Editing a minibinder against BamE

The target was BamE, a subunit of the beta-barrel assembly machine from Brachymonas.

Target sequence: MQAFSRRFRGWQWAAALATVCGALLLQGCDNERVATTEEDLTTEAQVYAKWGQPENIWEGQNGERILEYNRQPQGTTNYQITIGPDGKVVALRQVLNRDNFDRVKPGMMMEEVRRMLGKPARIVPYALKKETVYTWRYREGHNRSSVFEVTFDPDLTVIRTEHREDPEDMTNPDNKP

Starting binder: MIEEIKDTDLVPEELRPLVKEIWELKAGKYKEVVLIFEDTPENRKKAEEWEKKFKKMSLEERKKFPIFHSNIIFED

All structures and binding outcomes here were predicted, and none was checked by experiment.

The first candidate carried Arg62→Lys in the binder's third helix, where the arginine hydrogen-bonded to the backbone of target Pro54. The edit was predicted to be neutral for binding, so the starting design remained the parent, the best design so far. The binder shifted, and lysine only grazed target Gln53, Pro54 and Glu55, suggesting that the hydrogen bond had mattered little.

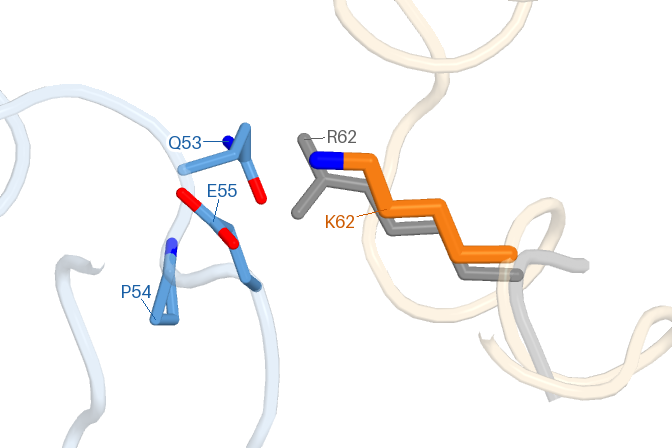
Arg62→Lys beside target Gln53, Pro54 and Glu55, with the old side chain gray, the new one orange and target residues blue. The close-ups each come from a single predicted structure, whose polar contacts are dashed; only those that persist from model to model count as bonds in the text.

Next came Glu32→Asn and Asn71→Ile. Glu32, on the binder's third strand, formed a salt bridge with target Arg114 and a hydrogen bond with Tyr134, while loop residue Asn71 rested against target Ile123. The complex was predicted to form less readily, and both edits were dropped. No reliable binding geometry emerged. Losing the charge pair was a plausible cause, though the edits were not tested separately.

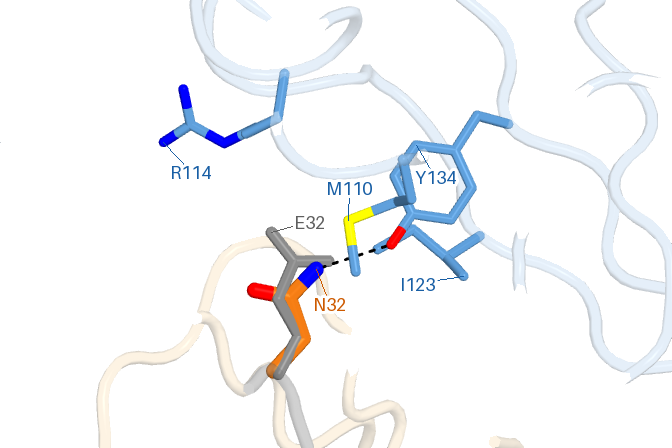
Glu32→Asn with target Met110, Arg114, Ile123 and Tyr134.

Arg44→Trp and Phe74→Asp altered second-helix and fourth-strand residues that had no lasting target contact. The predicted interaction was essentially unaffected, and the parent stayed. Neither new side chain engaged the target, which probably explained the tolerance, although the binder moved and exchanged a few contacts elsewhere.

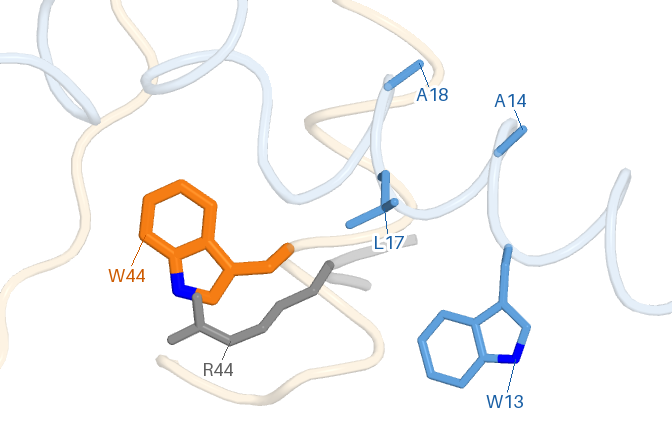
Arg44→Trp with target Trp13, Ala14, Leu17 and Ala18.

Glu21→Ile and Leu25→Pro both fell on the second strand, where Glu21 had no regular partner and Leu25 lay against target Tyr134 and Leu156. The modelled grip was far looser, and the candidate was discarded. It had no dependable placement. Proline lacks the backbone NH used in strand pairing, so it may have disturbed the sheet as well as removing leucine's packing.

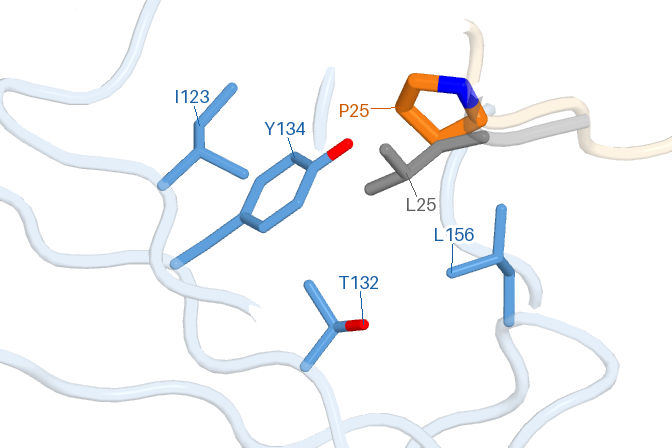
Leu25→Pro with target Ile123, Thr132, Tyr134 and Leu156.

Tyr30→Trp was paired with Glu32→Ile on the third strand. The tyrosine touched target Trp58, Met110, Glu111 and Arg114, and the glutamate held Arg114 and Tyr134. Weaker binding was computed, and the parent stood. In a shifted complex, tryptophan hydrogen-bonded to target Glu111 and isoleucine met Met110, apparently too little to replace the lost contacts, including the salt bridge.

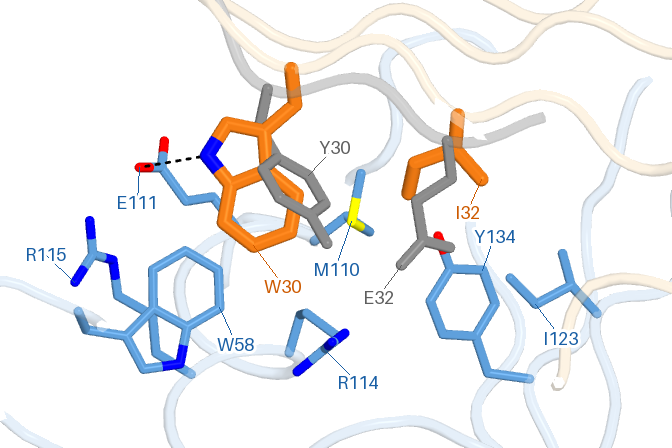
Tyr30→Trp and Glu32→Ile with target Trp58, Met110, Glu111 and Arg114.

Leu25→Phe and Ala27→Ile enlarged two second-strand residues, the first touching target Tyr134 and Leu156, the second Met110. The predicted effect was destabilizing, so neither was kept. The binder could not be placed with confidence, perhaps because this patch had too little room for both larger side chains.

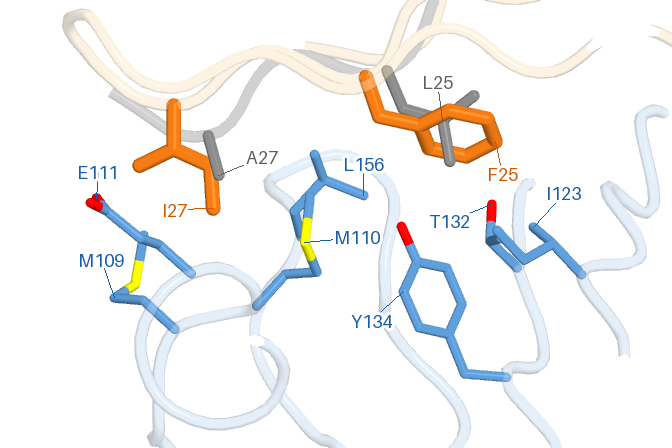
Leu25→Phe and Ala27→Ile with target Met110, Tyr134 and Leu156.

His69→Trp replaced a loop histidine that hydrogen-bonded to target Arg114 and leaned on Lys119. The complex was expected to form about as readily, leaving the parent in place. Tryptophan lay against target Glu55 instead, and binder Ile73 reached target Arg122, seemingly an even trade.

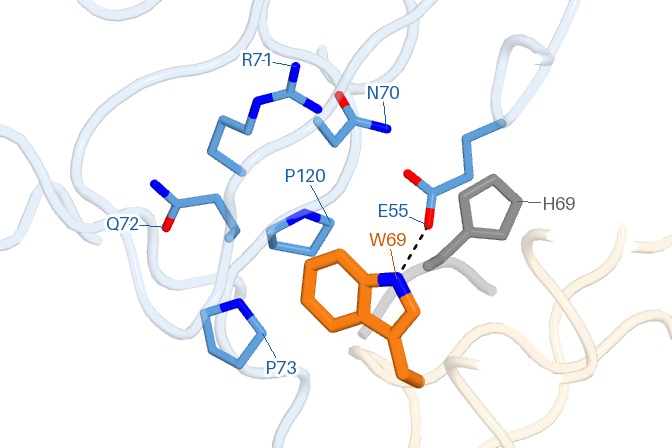
His69→Trp near target Glu55 and Pro120, with the old binder overlaid on the new pose.

Leu59→Glu and Ser70→Asp introduced two acids. Leu59, in the third helix, touched target Pro54 and Ile57, while loop residue Ser70 hydrogen-bonded to target Lys119. The predicted interaction suffered, and the pair was set aside. No trustworthy arrangement was found. Putting a charge against nonpolar residues costs it its surrounding water, which may have contributed.

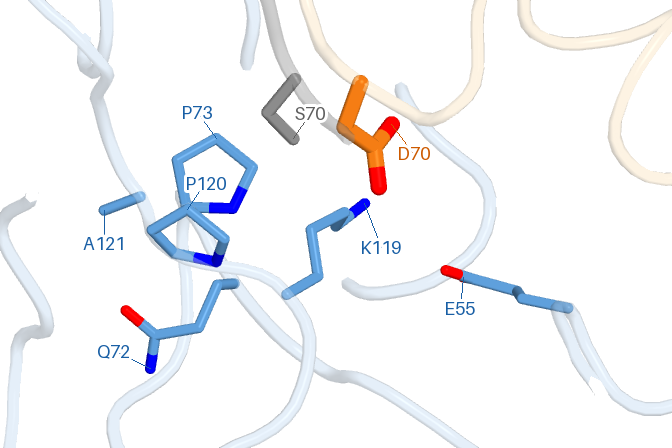
Ser70→Asp, overlaid on the parent's pose, near target Glu55, Lys119, Pro120 and Ala121.

Trp23→Tyr came with Phe68→Tyr. The second-strand tryptophan covered target Pro125 and Ala127, and the loop phenylalanine just brushed Lys119. The modelled grip was tighter, and this candidate became the parent. Tyr23 still met target Pro125, while Tyr68 settled against target Lys119 and hydrogen-bonded to the Glu55 backbone. That added hydroxyl offered a likely explanation, but neither edit was isolated, and other contacts also changed, with binder Val34 reaching target Pro125.

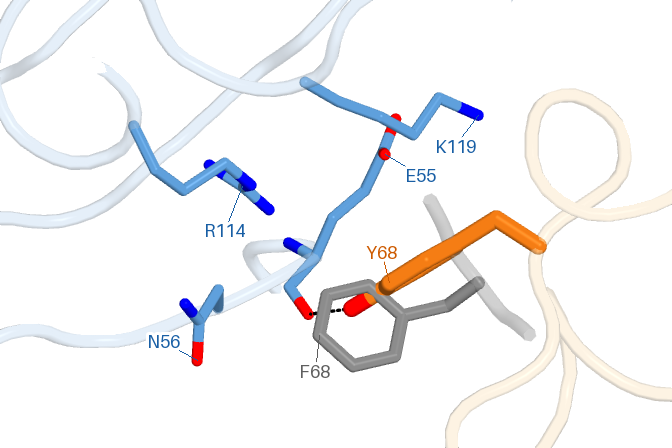
Phe68→Tyr with target Glu55, Asn56, Arg114 and Lys119.

Glu32→Leu was then combined with Arg62→Lys. The glutamate still held target Arg114 and Tyr134, and the arginine now bonded to the backbone of target Glu55. Much weaker binding was computed, and both edits were dropped. The binder shifted, and both new side chains made only glancing contact. Since Arg62→Lys alone had been neutral in the earlier parent, losing the salt bridge was the likelier cause.

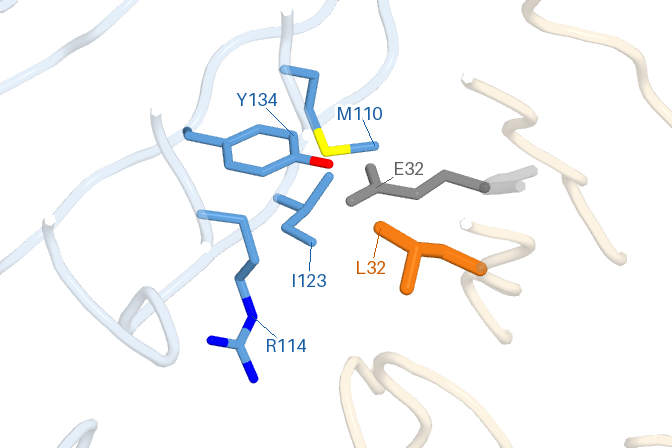
Glu32→Leu with target Met110, Arg114, Ile123 and Tyr134.

Lys26→Leu changed a second-strand residue that only skimmed target Leu156. It was predicted to be strongly destabilizing for binding and was not kept. No convincing complex resulted, which so slight a contact could not explain. The lysine may have mattered to the binder's own structure or surface charge.

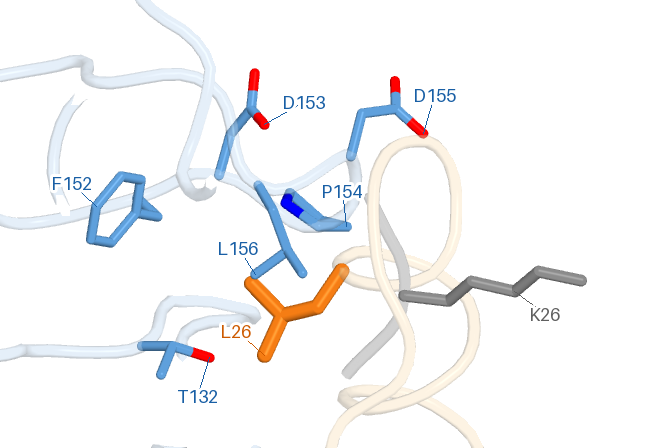
Lys26→Leu, overlaid on the parent's pose, near target Asp153, Asp155 and Leu156.

Ile2→Gly accompanied Ile36→Trp. Ile2, on the first strand, touched target Pro154 and shared a backbone hydrogen bond with it, while Ile36, on the third, touched target Pro125. The complex was predicted to form far less readily, so the parent stayed. Tryptophan kept its neighbor, but the binder moved and glycine lost target Pro154. A more flexible first strand or the added bulk could have been responsible.

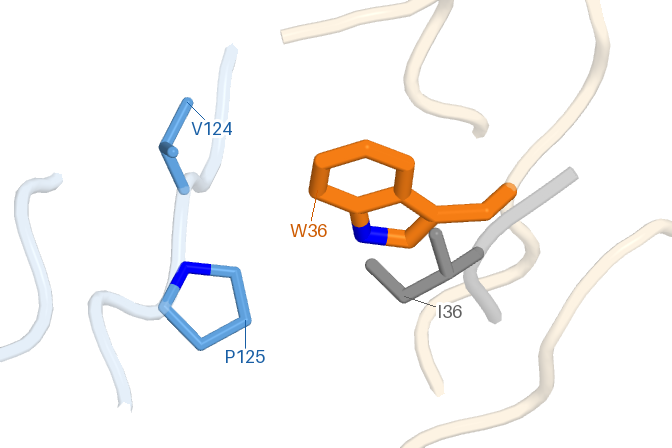
Ile36→Trp with target Val124 and Pro125.

Ala27→Ser and Tyr30→Ile flanked the turn between the second and third strands. The alanine touched target Met110 and Leu156; the tyrosine lay against Trp58, Met110, Glu111 and Arg114, hydrogen-bonding to the last. The predicted interaction benefited, and both edits entered the parent. Serine hydrogen-bonded to the backbone of target Met110 and Glu111, isoleucine kept the tyrosine's packing partners, and the backbone of binder Lys29 bonded to target Glu111. Together, a small polar group and a compact hydrophobe probably seated the turn better.

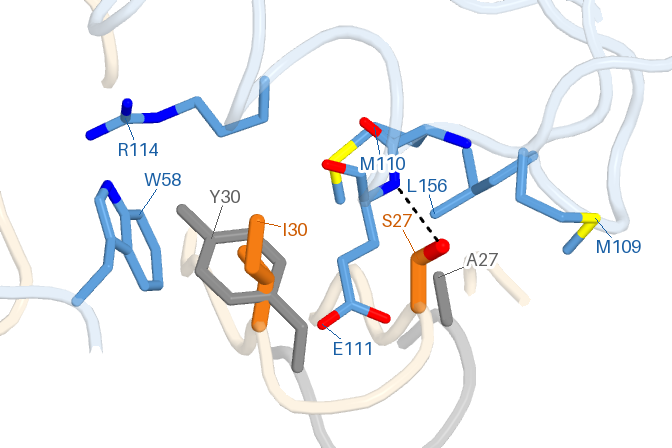
Ala27→Ser and Tyr30→Ile with target Trp58, Met110, Glu111 and Arg114.

Val34→Trp and Leu59→Tyr followed. The third-strand valine sat on target Ile123 and Pro125, and the leucine on Gln53 and Ile57. The modelled grip was far looser, and the candidate was discarded. Tryptophan kept both partners and tyrosine added a hydrogen bond to target Asn56, but binder Ile2 and Ser70 lost backbone pairing with the target. The larger rings may have pried those regions apart.

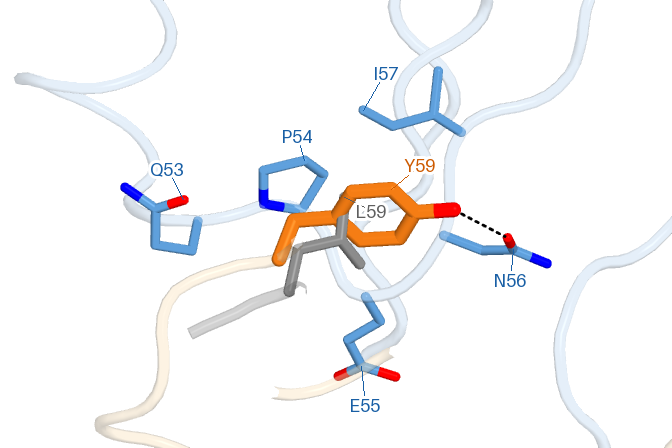
Leu59→Tyr with target Gln53, Asn56 and Ile57.

Ile36→Val shortened a side chain that by now only grazed target Pro125. Computed binding was about the same, and the parent was retained. Valine made no lasting contact, while binder Ile2 picked up target Pro125, so the missing carbon seemed dispensable.

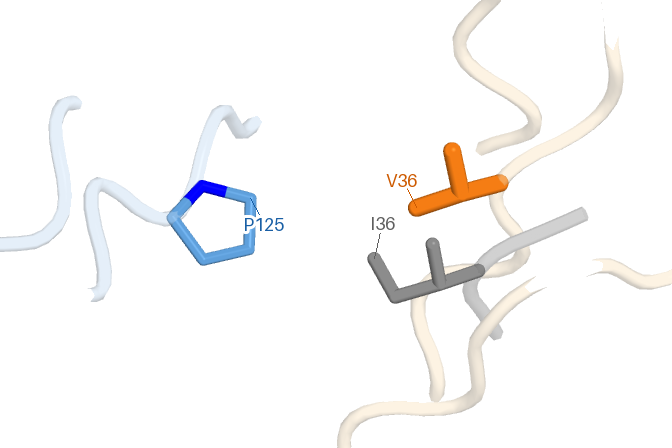
Ile36→Val with target Pro125.

Gly28→Asn added a side chain in the turn, where glycine lightly touched target Glu111. The prediction was neutral, and the edit was not carried forward. Asparagine made equally slight contact. Binder Ser27 exchanged its bonds to the target backbone for one to the Glu111 side chain, and binder Ile2 gained packing, changes that apparently balanced out.

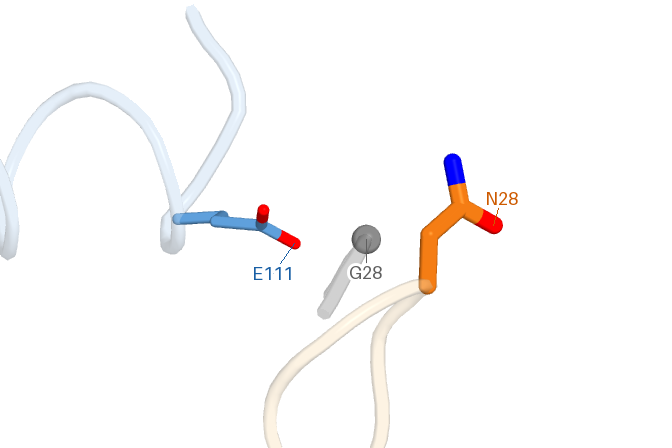
Gly28→Asn with target Glu111.

Glu32→Trp and Phe74→Thr replaced the partner of target Arg114 and Tyr134 along with a residue lacking steady contact. The complex was expected to form far less readily, and neither edit was kept. Tryptophan lay against target Met110 and Arg114, threonine stayed unengaged, and the binder shifted. Again, packing seemed a poor substitute for the charge pair.

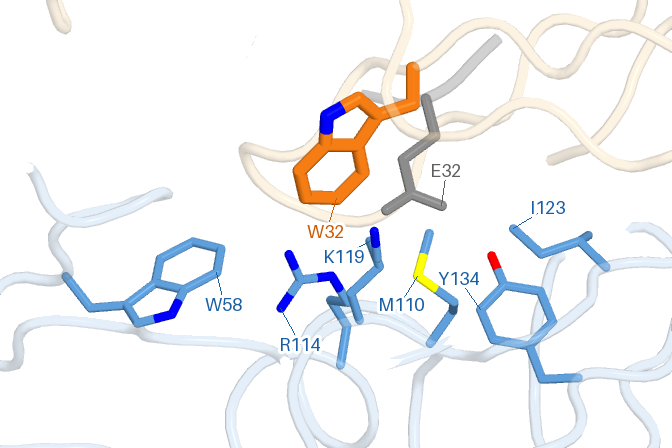
Glu32→Trp with target Met110, Arg114 and Tyr134.

His69→Arg revisited the loop histidine, which in this parent had no persistent target contact. The predicted interaction benefited, and the edit was kept. Arginine found no steady partner either. Binder Ile36 regained target Pro125 and binder Glu32 lost its bond to target Tyr134, but these contacts did not clearly explain the gain.

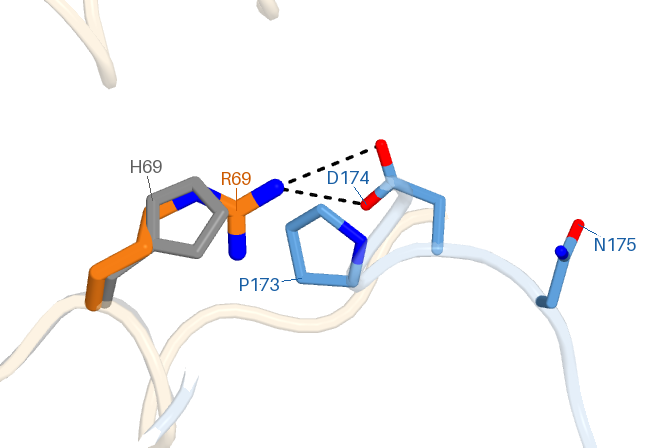
His69→Arg with target Pro173, Asp174 and Asn175.

That candidate was the best overall, with predicted binding far better than the start. It carried Trp23→Tyr, Ala27→Ser, Tyr30→Ile, Phe68→Tyr and His69→Arg.

Final binder: MIEEIKDTDLVPEELRPLVKEIYELKSGKIKEVVLIFEDTPENRKKAEEWEKKFKKMSLEERKKFPIYRSNIIFED

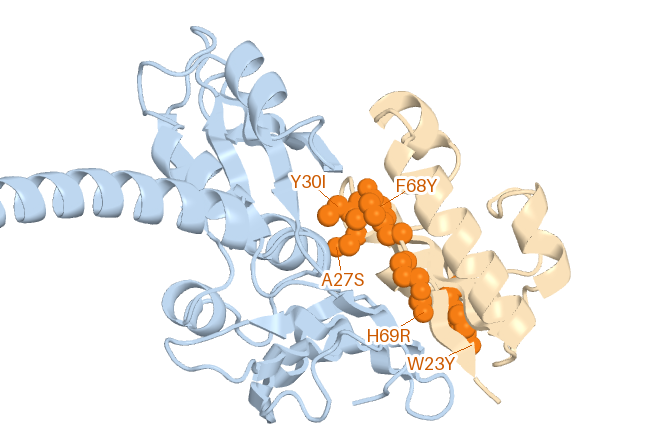
The final complex, with the target pale blue, the binder pale orange and side chains that differ from the start as orange spheres.

The predictions favored an acid at binder position 32 facing target Arg114, as every candidate that replaced it fared worse, though each carried a second edit. Around it they favored medium-sized hydrophobes: Leu25 against target Tyr134 and Leu156, Ile30 against target Trp58 and Met110, Val34 against target Ile123 and Pro125, and Leu59 against target Pro54 and Ile57. Tyrosine at position 23 sufficed to cover target Pro125.

They also favored hydrogen bonds to the target's backbone, made by the hydroxyls of binder Ser27, Tyr68 and Ser70 and by the main chain of binder Met1, Ile2 and Ser70. Lysine at binder position 26 and arginine at 69 were preferred for unclear reasons. Judging from paired edits, the things to avoid were proline or glycine in the contacting strands, acids at positions 59 and 70 together, and bulkier rings where smaller side chains already fitted.